# Editing a nanobody against a putative Se/S carrier protein-like domain

The target is a putative Se/S carrier protein-like domain-containing protein from Carnobacteriaceae.

Target sequence: MINRQHYGILVFESSSAASQAEIKMTEKNWSCRLIPIPEQLSAGCGLVLQLSVGDLKEIKTFITKEAISCDGIYEVKVSKERKKTVSPWKQ

Starting nanobody, numbered sequentially along the chain: DVQLVESGGGLVQPGGSLRLSCAYSGSSFSPFLMDWYRQAPGKERELVAGIYSKLGSTADSTNYADSVKGRFTISRDSAKNTVYLQMNSLKPEDTAVYYCNAIFIGGGEVYRYWGQGTQVTVSS

Every structure and outcome here is a model's prediction, and none comes from an experiment.

## Around the target's Cys45, Ser15 and Leu47

Step 1 changes the binder's leucine 55 to arginine and phenylalanine 104 to tyrosine. Leu55, in CDR2, rests on the target's Cys45, while Phe104, in CDR3, has no steady contact. Relative to the starting design, the pair is predicted to bind better, and it becomes the working design.

Arg55 still rests on Cys45, and Tyr104 stays off the target. The binder's Asp35 and Tyr52 gain packing against target Ser16 and Ser15, respectively. Arginine's long stem and polar tip may suit this loop of the target, but neither edit can be credited alone.

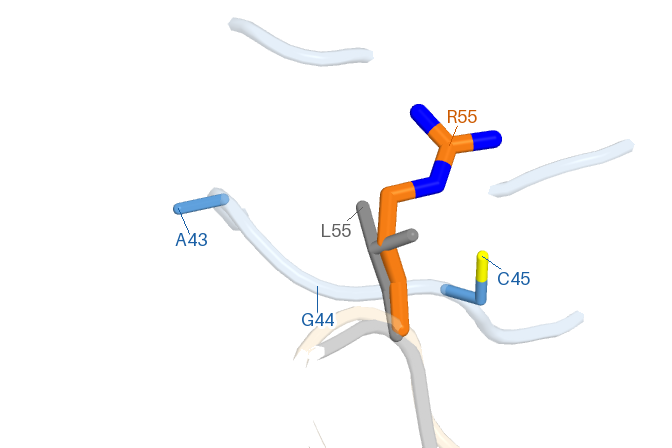
Leucine 55 to arginine beside target Ala43, Gly44 and Cys45, with the old side chain gray, the new one orange and the target's residues blue. The close-ups each come from a single predicted structure, whose polar contacts are dashed; the text follows the consensus of the predictions, so the two can differ.

Step 2 changes leucine 33 to arginine in CDR1, where the leucine packs against target Ser15 and Ser16. The predicted verdict on binding is unfavorable, and the edit is dropped.

The arginine hydrogen-bonds to Ser15 and still touches Ser16, but the binder's Asp35 loses both its hydrogen bond and its packing with Ser16. A long, charged side chain here may disturb its neighbors more than its own bond is worth.

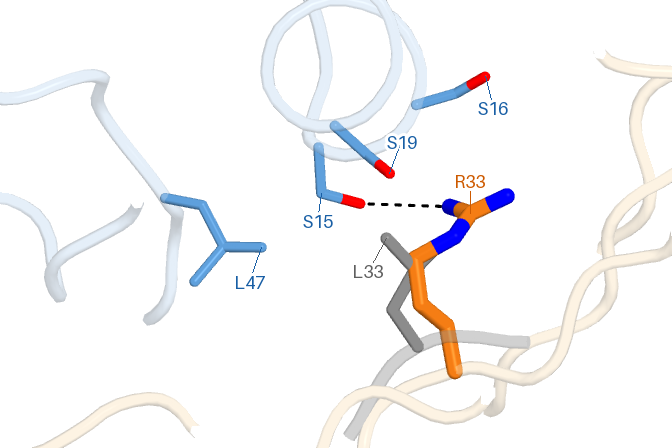
Leucine 33 to arginine, with target Ser15, Ser16, Ser19 and Leu47.

Step 3 shortens isoleucine 103 to valine in CDR3. The isoleucine only grazes target Ser19, Leu34 and Leu47. The edit leaves an about equally good binder in the prediction, so Ile103 stays.

Valine grazes the same residues, which suggests that the missing carbon does little. Elsewhere, the binder's Ile105 and Val110 gain packing, while Asp35 loses its contacts with target Ser16 and Phe32 leaves target Gly46. These shifts may offset one another.

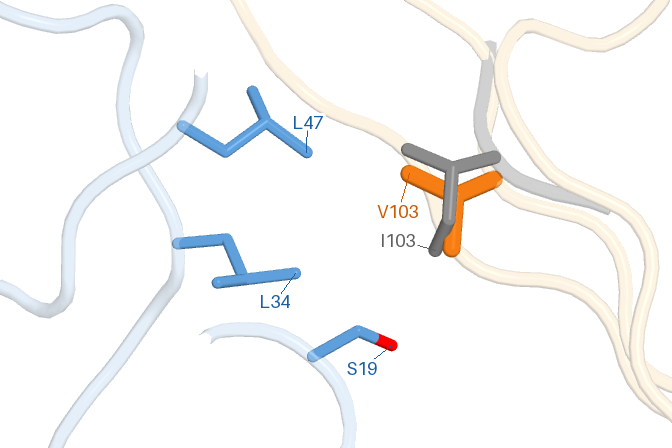
Isoleucine 103 to valine, with target Ser19, Leu34 and Leu47.

Step 4 changes phenylalanine 32 to tyrosine and serine 53 to alanine. Phe32, in CDR1, lies against target Cys45, Gly46 and Leu47, and Ser53, in CDR2, brushes Cys45. Predicted binding stays put, and neither edit is kept.

Tyr32 keeps the Leu47 contact but trades Cys45 and Gly46 for packing and a hydrogen bond with target Ser15. Ala53 has no steady contact. The aromatic ring appears able to settle in a second, comparable arrangement.

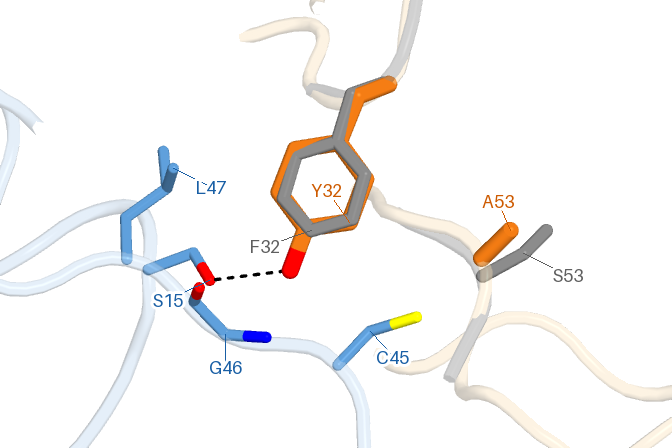
Phenylalanine 32 to tyrosine and serine 53 to alanine, with target Ser15, Cys45, Gly46 and Leu47.

## Along the target's Ser16 and Ser19

Step 5 changes asparagine 101 to aspartate in CDR3, where the asparagine lightly touches target Ser19. Relative to the working design, the variant is expected to bind far worse, and it is set aside.

Asp101 makes the same faint contact. The binder's Tyr37 gains hydrogen bonds, while Asp35 and Tyr52 lose packing. These changes hardly explain so large a drop. One possibility is that the site screens the new negative charge from water without offering it a partner.

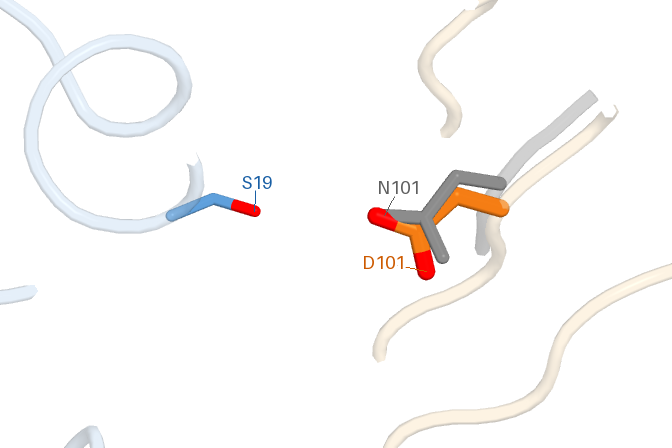
Asparagine 101 to aspartate, with target Ser19.

Step 6 changes aspartate 35 to leucine in CDR1. The aspartate packs against target Ser16 and hydrogen-bonds to it. The computed verdict is strongly unfavorable, so Asp35 stays.

Leucine still packs on Ser16 but cannot form the hydrogen bond, and new contacts from the binder's Tyr37, Ile103 and Val110 do not compensate. The serine's hydroxyl probably needs a polar partner, which a hydrocarbon side chain of similar size cannot provide.

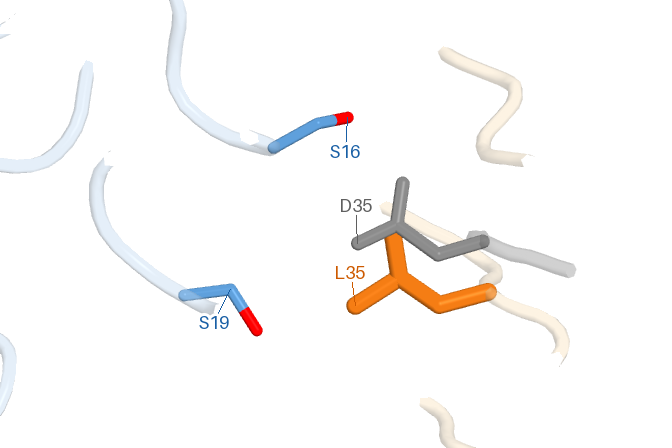
Aspartate 35 to leucine, with target Ser16 and Ser19.

## CDR1 and its neighbors at the target's helix

Step 7 changes leucine 33 to lysine and tyrosine 52 to glycine. Both original residues pack on target Ser15, and the leucine also reaches Ser16. The pair leaves a far weaker predicted binder and is discarded.

The model finds no reliable placement for this variant, so there are no new contacts to read. Two supports for Ser15 change together, and the cost cannot be divided between them.

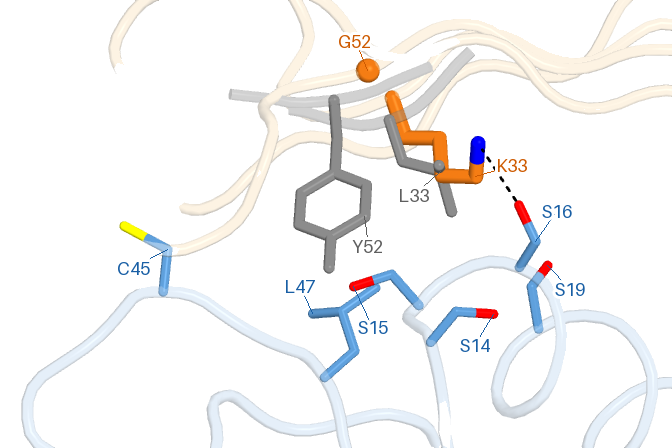
Leucine 33 to lysine and tyrosine 52 to glycine, with target Ser14, Ser15, Ser16, Ser19, Cys45 and Leu47.

Step 8 changes phenylalanine 32 to threonine and leucine 33 to histidine. The first covers target Cys45, Gly46 and Leu47, and the second covers Ser15 and Ser16. Predicted binding goes down sharply, and both original residues stay.

The complex no longer settles into a convincing arrangement. Replacing two adjacent hydrophobic side chains with polar ones plausibly removes much of CDR1's packing, though either edit might be responsible.

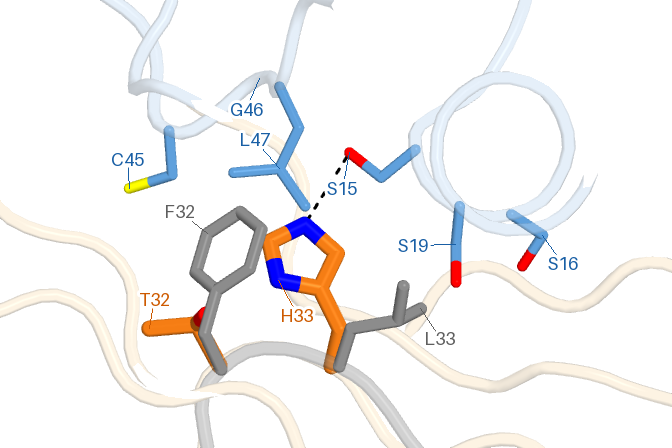
Phenylalanine 32 to threonine and leucine 33 to histidine, with target Ser15, Ser16, Ser19, Cys45, Gly46 and Leu47.

Step 9 changes phenylalanine 32 to histidine and arginine 112 to glutamine. Phe32 covers target residues 45 to 47. Arg112, in CDR3, hydrogen-bonds to the side chain and backbone of target Ser19, forms a salt bridge with Glu22 and packs on Ile23. Relative to the working design, the pair is predicted to bind far worse and is not kept.

Its position on the target is uncertain. Glutamine is shorter than arginine and cannot form a salt bridge, while histidine offers less hydrophobic surface than phenylalanine. Either loss could matter.

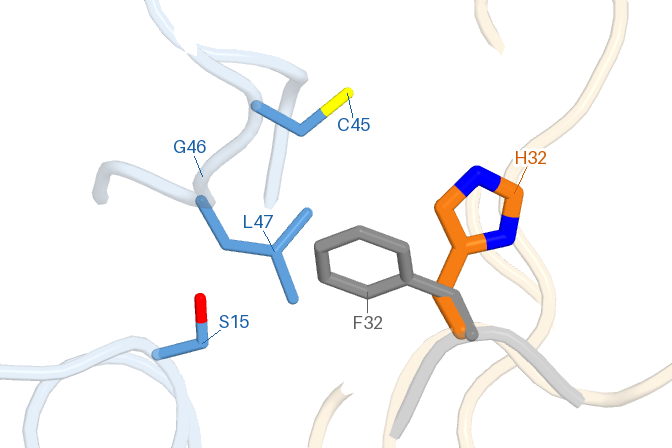
Phenylalanine 32 to histidine, with the variant laid onto the earlier design's pose beside target Ser15, Cys45, Gly46 and Leu47.

## The rim of the interface

Step 10 changes tyrosine 52 to isoleucine and glycine 108 to lysine. Tyr52 packs on target Ser15, and Gly108, in CDR3, skims target Pro36. The predicted verdict is neutral, and the working design is unchanged.

Ile52 keeps the Ser15 contact, so a ring seems unnecessary there. Lys108 only skims target Arg33 and Pro36. The binder's Tyr37 gains a hydrogen bond to the backbone of target Gln20, while Arg55 loses its packing on target Cys45.

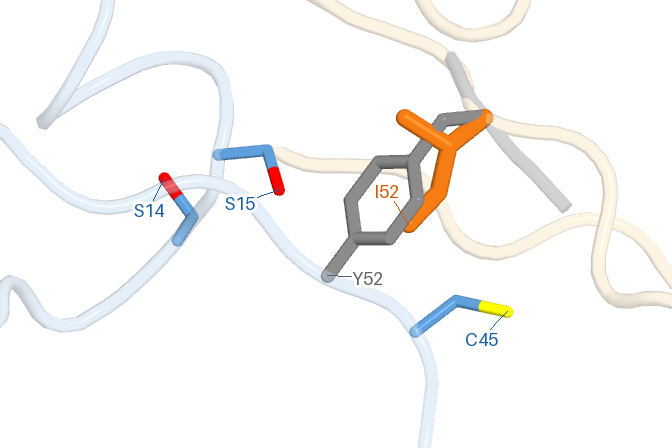
Tyrosine 52 to isoleucine, with target Ser14, Ser15 and Cys45.

Step 11 changes methionine 34 to valine in CDR1 and glycine 106 to leucine in CDR3. Neither original residue has a steady contact with the target. The edits leave a stronger predicted binder, and both enter the working design.

Neither new side chain makes a steady contact either, so contacts do not explain the gain. Valine might adjust the packing beneath CDR1, or leucine might make CDR3 less flexible than glycine does.

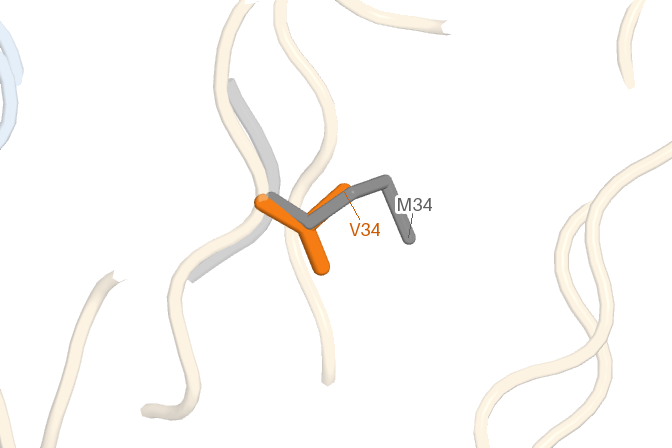
Methionine 34 to valine, with no target residue close enough to be drawn.

Step 12 changes glycine 108 to asparagine, at the position that skims target Pro36. Computed binding stays about level, and the glycine remains.

Asparagine touches Pro36 just as lightly. Together with the lysine in step 10, this suggests an exposed position that has room for a side chain but gains little from one.

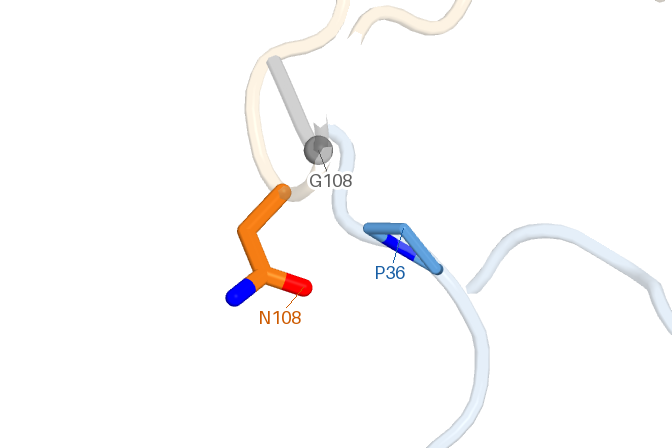
Glycine 108 to asparagine, with target Pro36.

## Facing the target's Ser19, Glu22 and Ile23

Step 13 changes phenylalanine 32 to leucine and arginine 112 to phenylalanine. Phe32 packs on target Cys45, Gly46 and Leu47, while Arg112 engages Ser19, Glu22 and Ile23. Relative to the working design, the variant is expected to bind far worse, and it is dropped.

No dependable binding geometry emerges. A phenyl ring at 112 could pack on Ile23, but it can supply neither the hydrogen bonds nor the salt bridge. As in step 9, the accompanying edit at 32 prevents assigning the loss to position 112 alone.

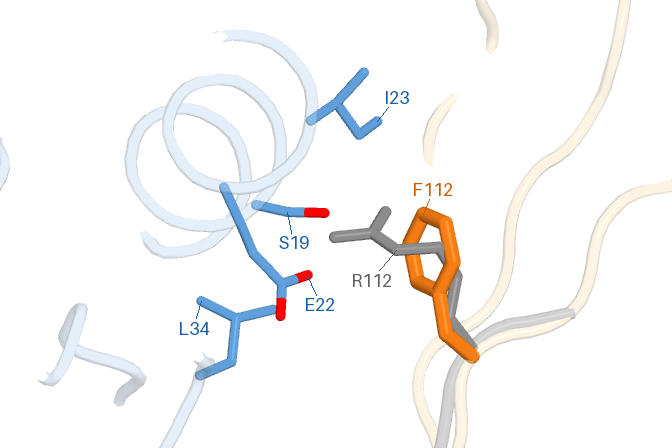
Arginine 112 to phenylalanine, with the variant laid onto the earlier design's pose beside target Ser19, Glu22, Ile23 and Leu34.

Step 14 changes tyrosine 52 to tryptophan and asparagine 101 to arginine. Tyr52 rests on target Ser15, and Asn101 grazes Ser19. The modelled verdict on binding is strongly unfavorable, and neither edit is carried forward.

The model cannot place this nanobody with confidence. Both replacements are larger, so crowding is plausible. Position 101 has now fared badly with either charge, although only the aspartate was tested alone.

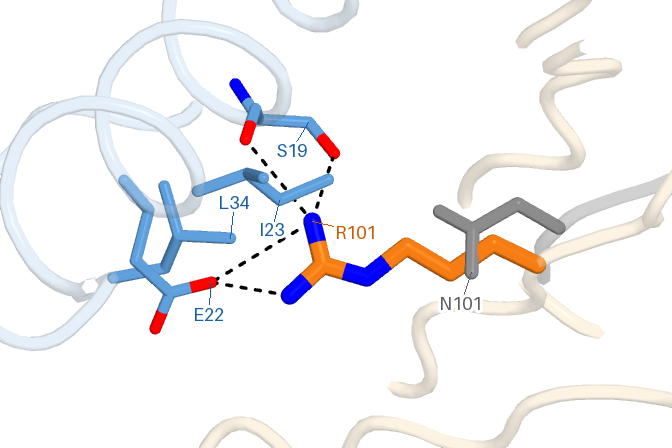
Asparagine 101 to arginine, with target Ser19, Glu22, Ile23 and Leu34.

## CDR2 and CDR1 beside the target's serines

Step 15 changes tyrosine 52 to serine, removing the ring that packs on target Ser15. The edit leaves a stronger predicted binder and joins the working design.

Ser52 has no steady target contact, so the gain does not come from a new interaction at this position. A small side chain may let neighboring residues sit more comfortably. Glycine is smaller still, but its poor result in step 7 came together with lysine at 33 and does not test that idea.

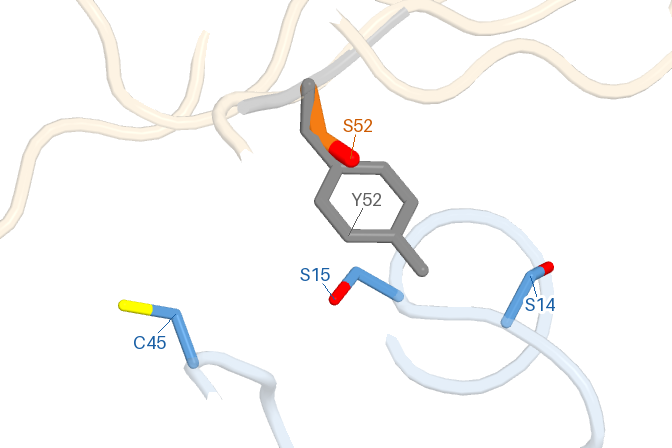
Tyrosine 52 to serine, with target Ser14, Ser15 and Cys45.

Step 16 changes glycine 50 to arginine in CDR2 and isoleucine 105 to leucine in CDR3. Gly50 lightly touches target Ser16, and Ile105 packs on target Leu47. Predicted binding falls steeply, and the pair is discarded.

Arg50 packs on Ser16 and hydrogen-bonds to it, but the binder's Asp35 and its own Leu47 lose their packing on that serine. Leu105 only brushes target Pro36 and Leu47, and the binder's Glu44 comes near the like-charged target Glu27. The arginine may push the binder out of position, though the looser fit at 105 could also contribute.

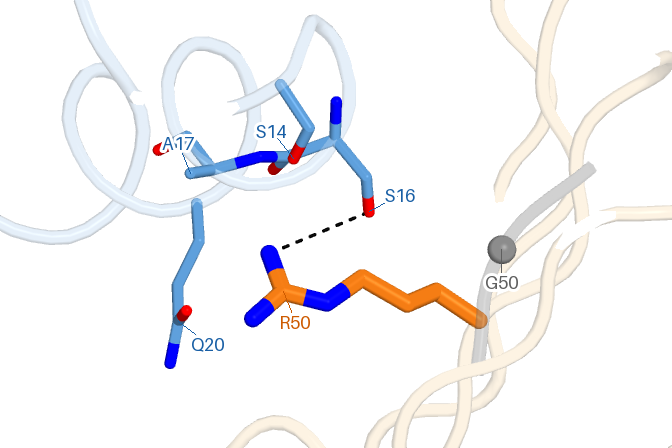
Glycine 50 to arginine, with target Ser14, Ser16, Ala17 and Gln20.

Step 17 changes leucine 33 to phenylalanine, at the position that packs on target Ser15 and Ser16. Relative to the working design, this edit is predicted to bind far worse, so the leucine stays.

Phe33 reaches target Ser15, Ser19 and Leu47 but leaves Ser16. That serine also loses packing from the binder's Asp35 and Leu47, and a hydrogen bond from the binder's Asn63. The ring probably holds the surfaces apart there. With the earlier edits at 33, this suggests that the site needs leucine's size and shape as well as its hydrophobicity.

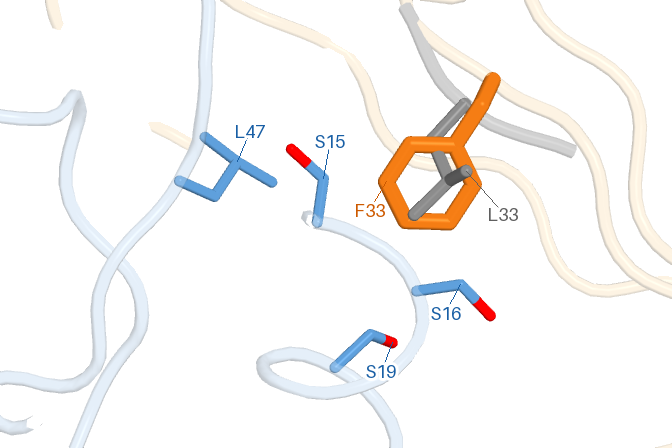
Leucine 33 to phenylalanine, with target Ser15, Ser16, Ser19 and Leu47.

Step 18 changes aspartate 35 to serine and arginine 55 to lysine. Asp35 packs on and hydrogen-bonds to target Ser16. In the working design, Arg55 now hydrogen-bonds to the backbone of target Ala43 and packs on Ala43, Gly44 and Cys45. The predicted verdict is strongly unfavorable, and neither edit is kept.

Lys55 retains most of these contacts, losing only the packing on Ala43. Ser35 scarcely reaches Ser16, the binder's Leu33 also loses that contact, and its Glu44 again approaches target Glu27. Given step 6, the edit at 35 is the likelier cause, although it is not isolated here.

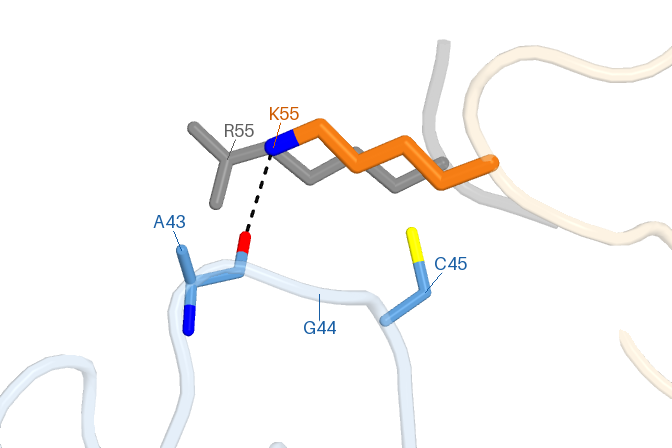
Arginine 55 to lysine, with target Ala43, Gly44 and Cys45.

## The resulting design

The best design overall comes from step 15: DVQLVESGGGLVQPGGSLRLSCAYSGSSFSPFLVDWYRQAPGKERELVAGISSKRGSTADSTNYADSVKGRFTISRDSAKNTVYLQMNSLKPEDTAVYYCNAIYILGGEVYRYWGQGTQVTVSS

It carries Val34, Ser52, Arg55, Tyr104 and Leu106. It is predicted to bind far better than the starting nanobody, and the model is confident in its interface. Of the five new residues, only Arg55 makes steady contact with the target.

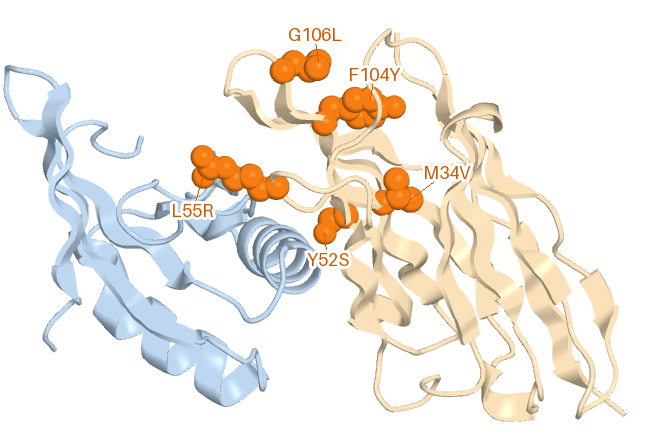
The whole final complex, with the target pale blue, the binder pale orange and the side chains that differ from the start as orange spheres.

## What this target wants from a binder

The predictions favor a close fit around the target's Ser15 and Ser16. On the binder, this means leucine at 33 and aspartate at 35, supported by packing from Leu47 and a hydrogen bond from Asn63. Further along the target's helix, the binder's Arg112 supplies hydrogen bonds to Ser19 and a positive charge for Glu22, and joins Tyr37 and Trp114 in covering Ile23. Arg112 looks important, though it was never edited alone.

Over the target's residues 43 to 47, the predictions favor phenylalanine or tyrosine at binder position 32 and are consistent with a long, hydrogen-bonding side chain such as arginine at 55. The binder's Ile103 and Ile105 give target Leu47 hydrophobic partners. Val110 packs on target Leu34 and Ile35, and Glu109 pairs with target Arg33, though neither position was varied.

The predictions also favor a small serine at 52 and a neutral asparagine at 101, while 108 appears tolerant. They argue against charged or aromatic residues at 33, a hydrophobic replacement at 35, charge at 101 and, less certainly, bulk at 50. A new contact is a poor trade in these models when it loosens the fit around the target's Ser16.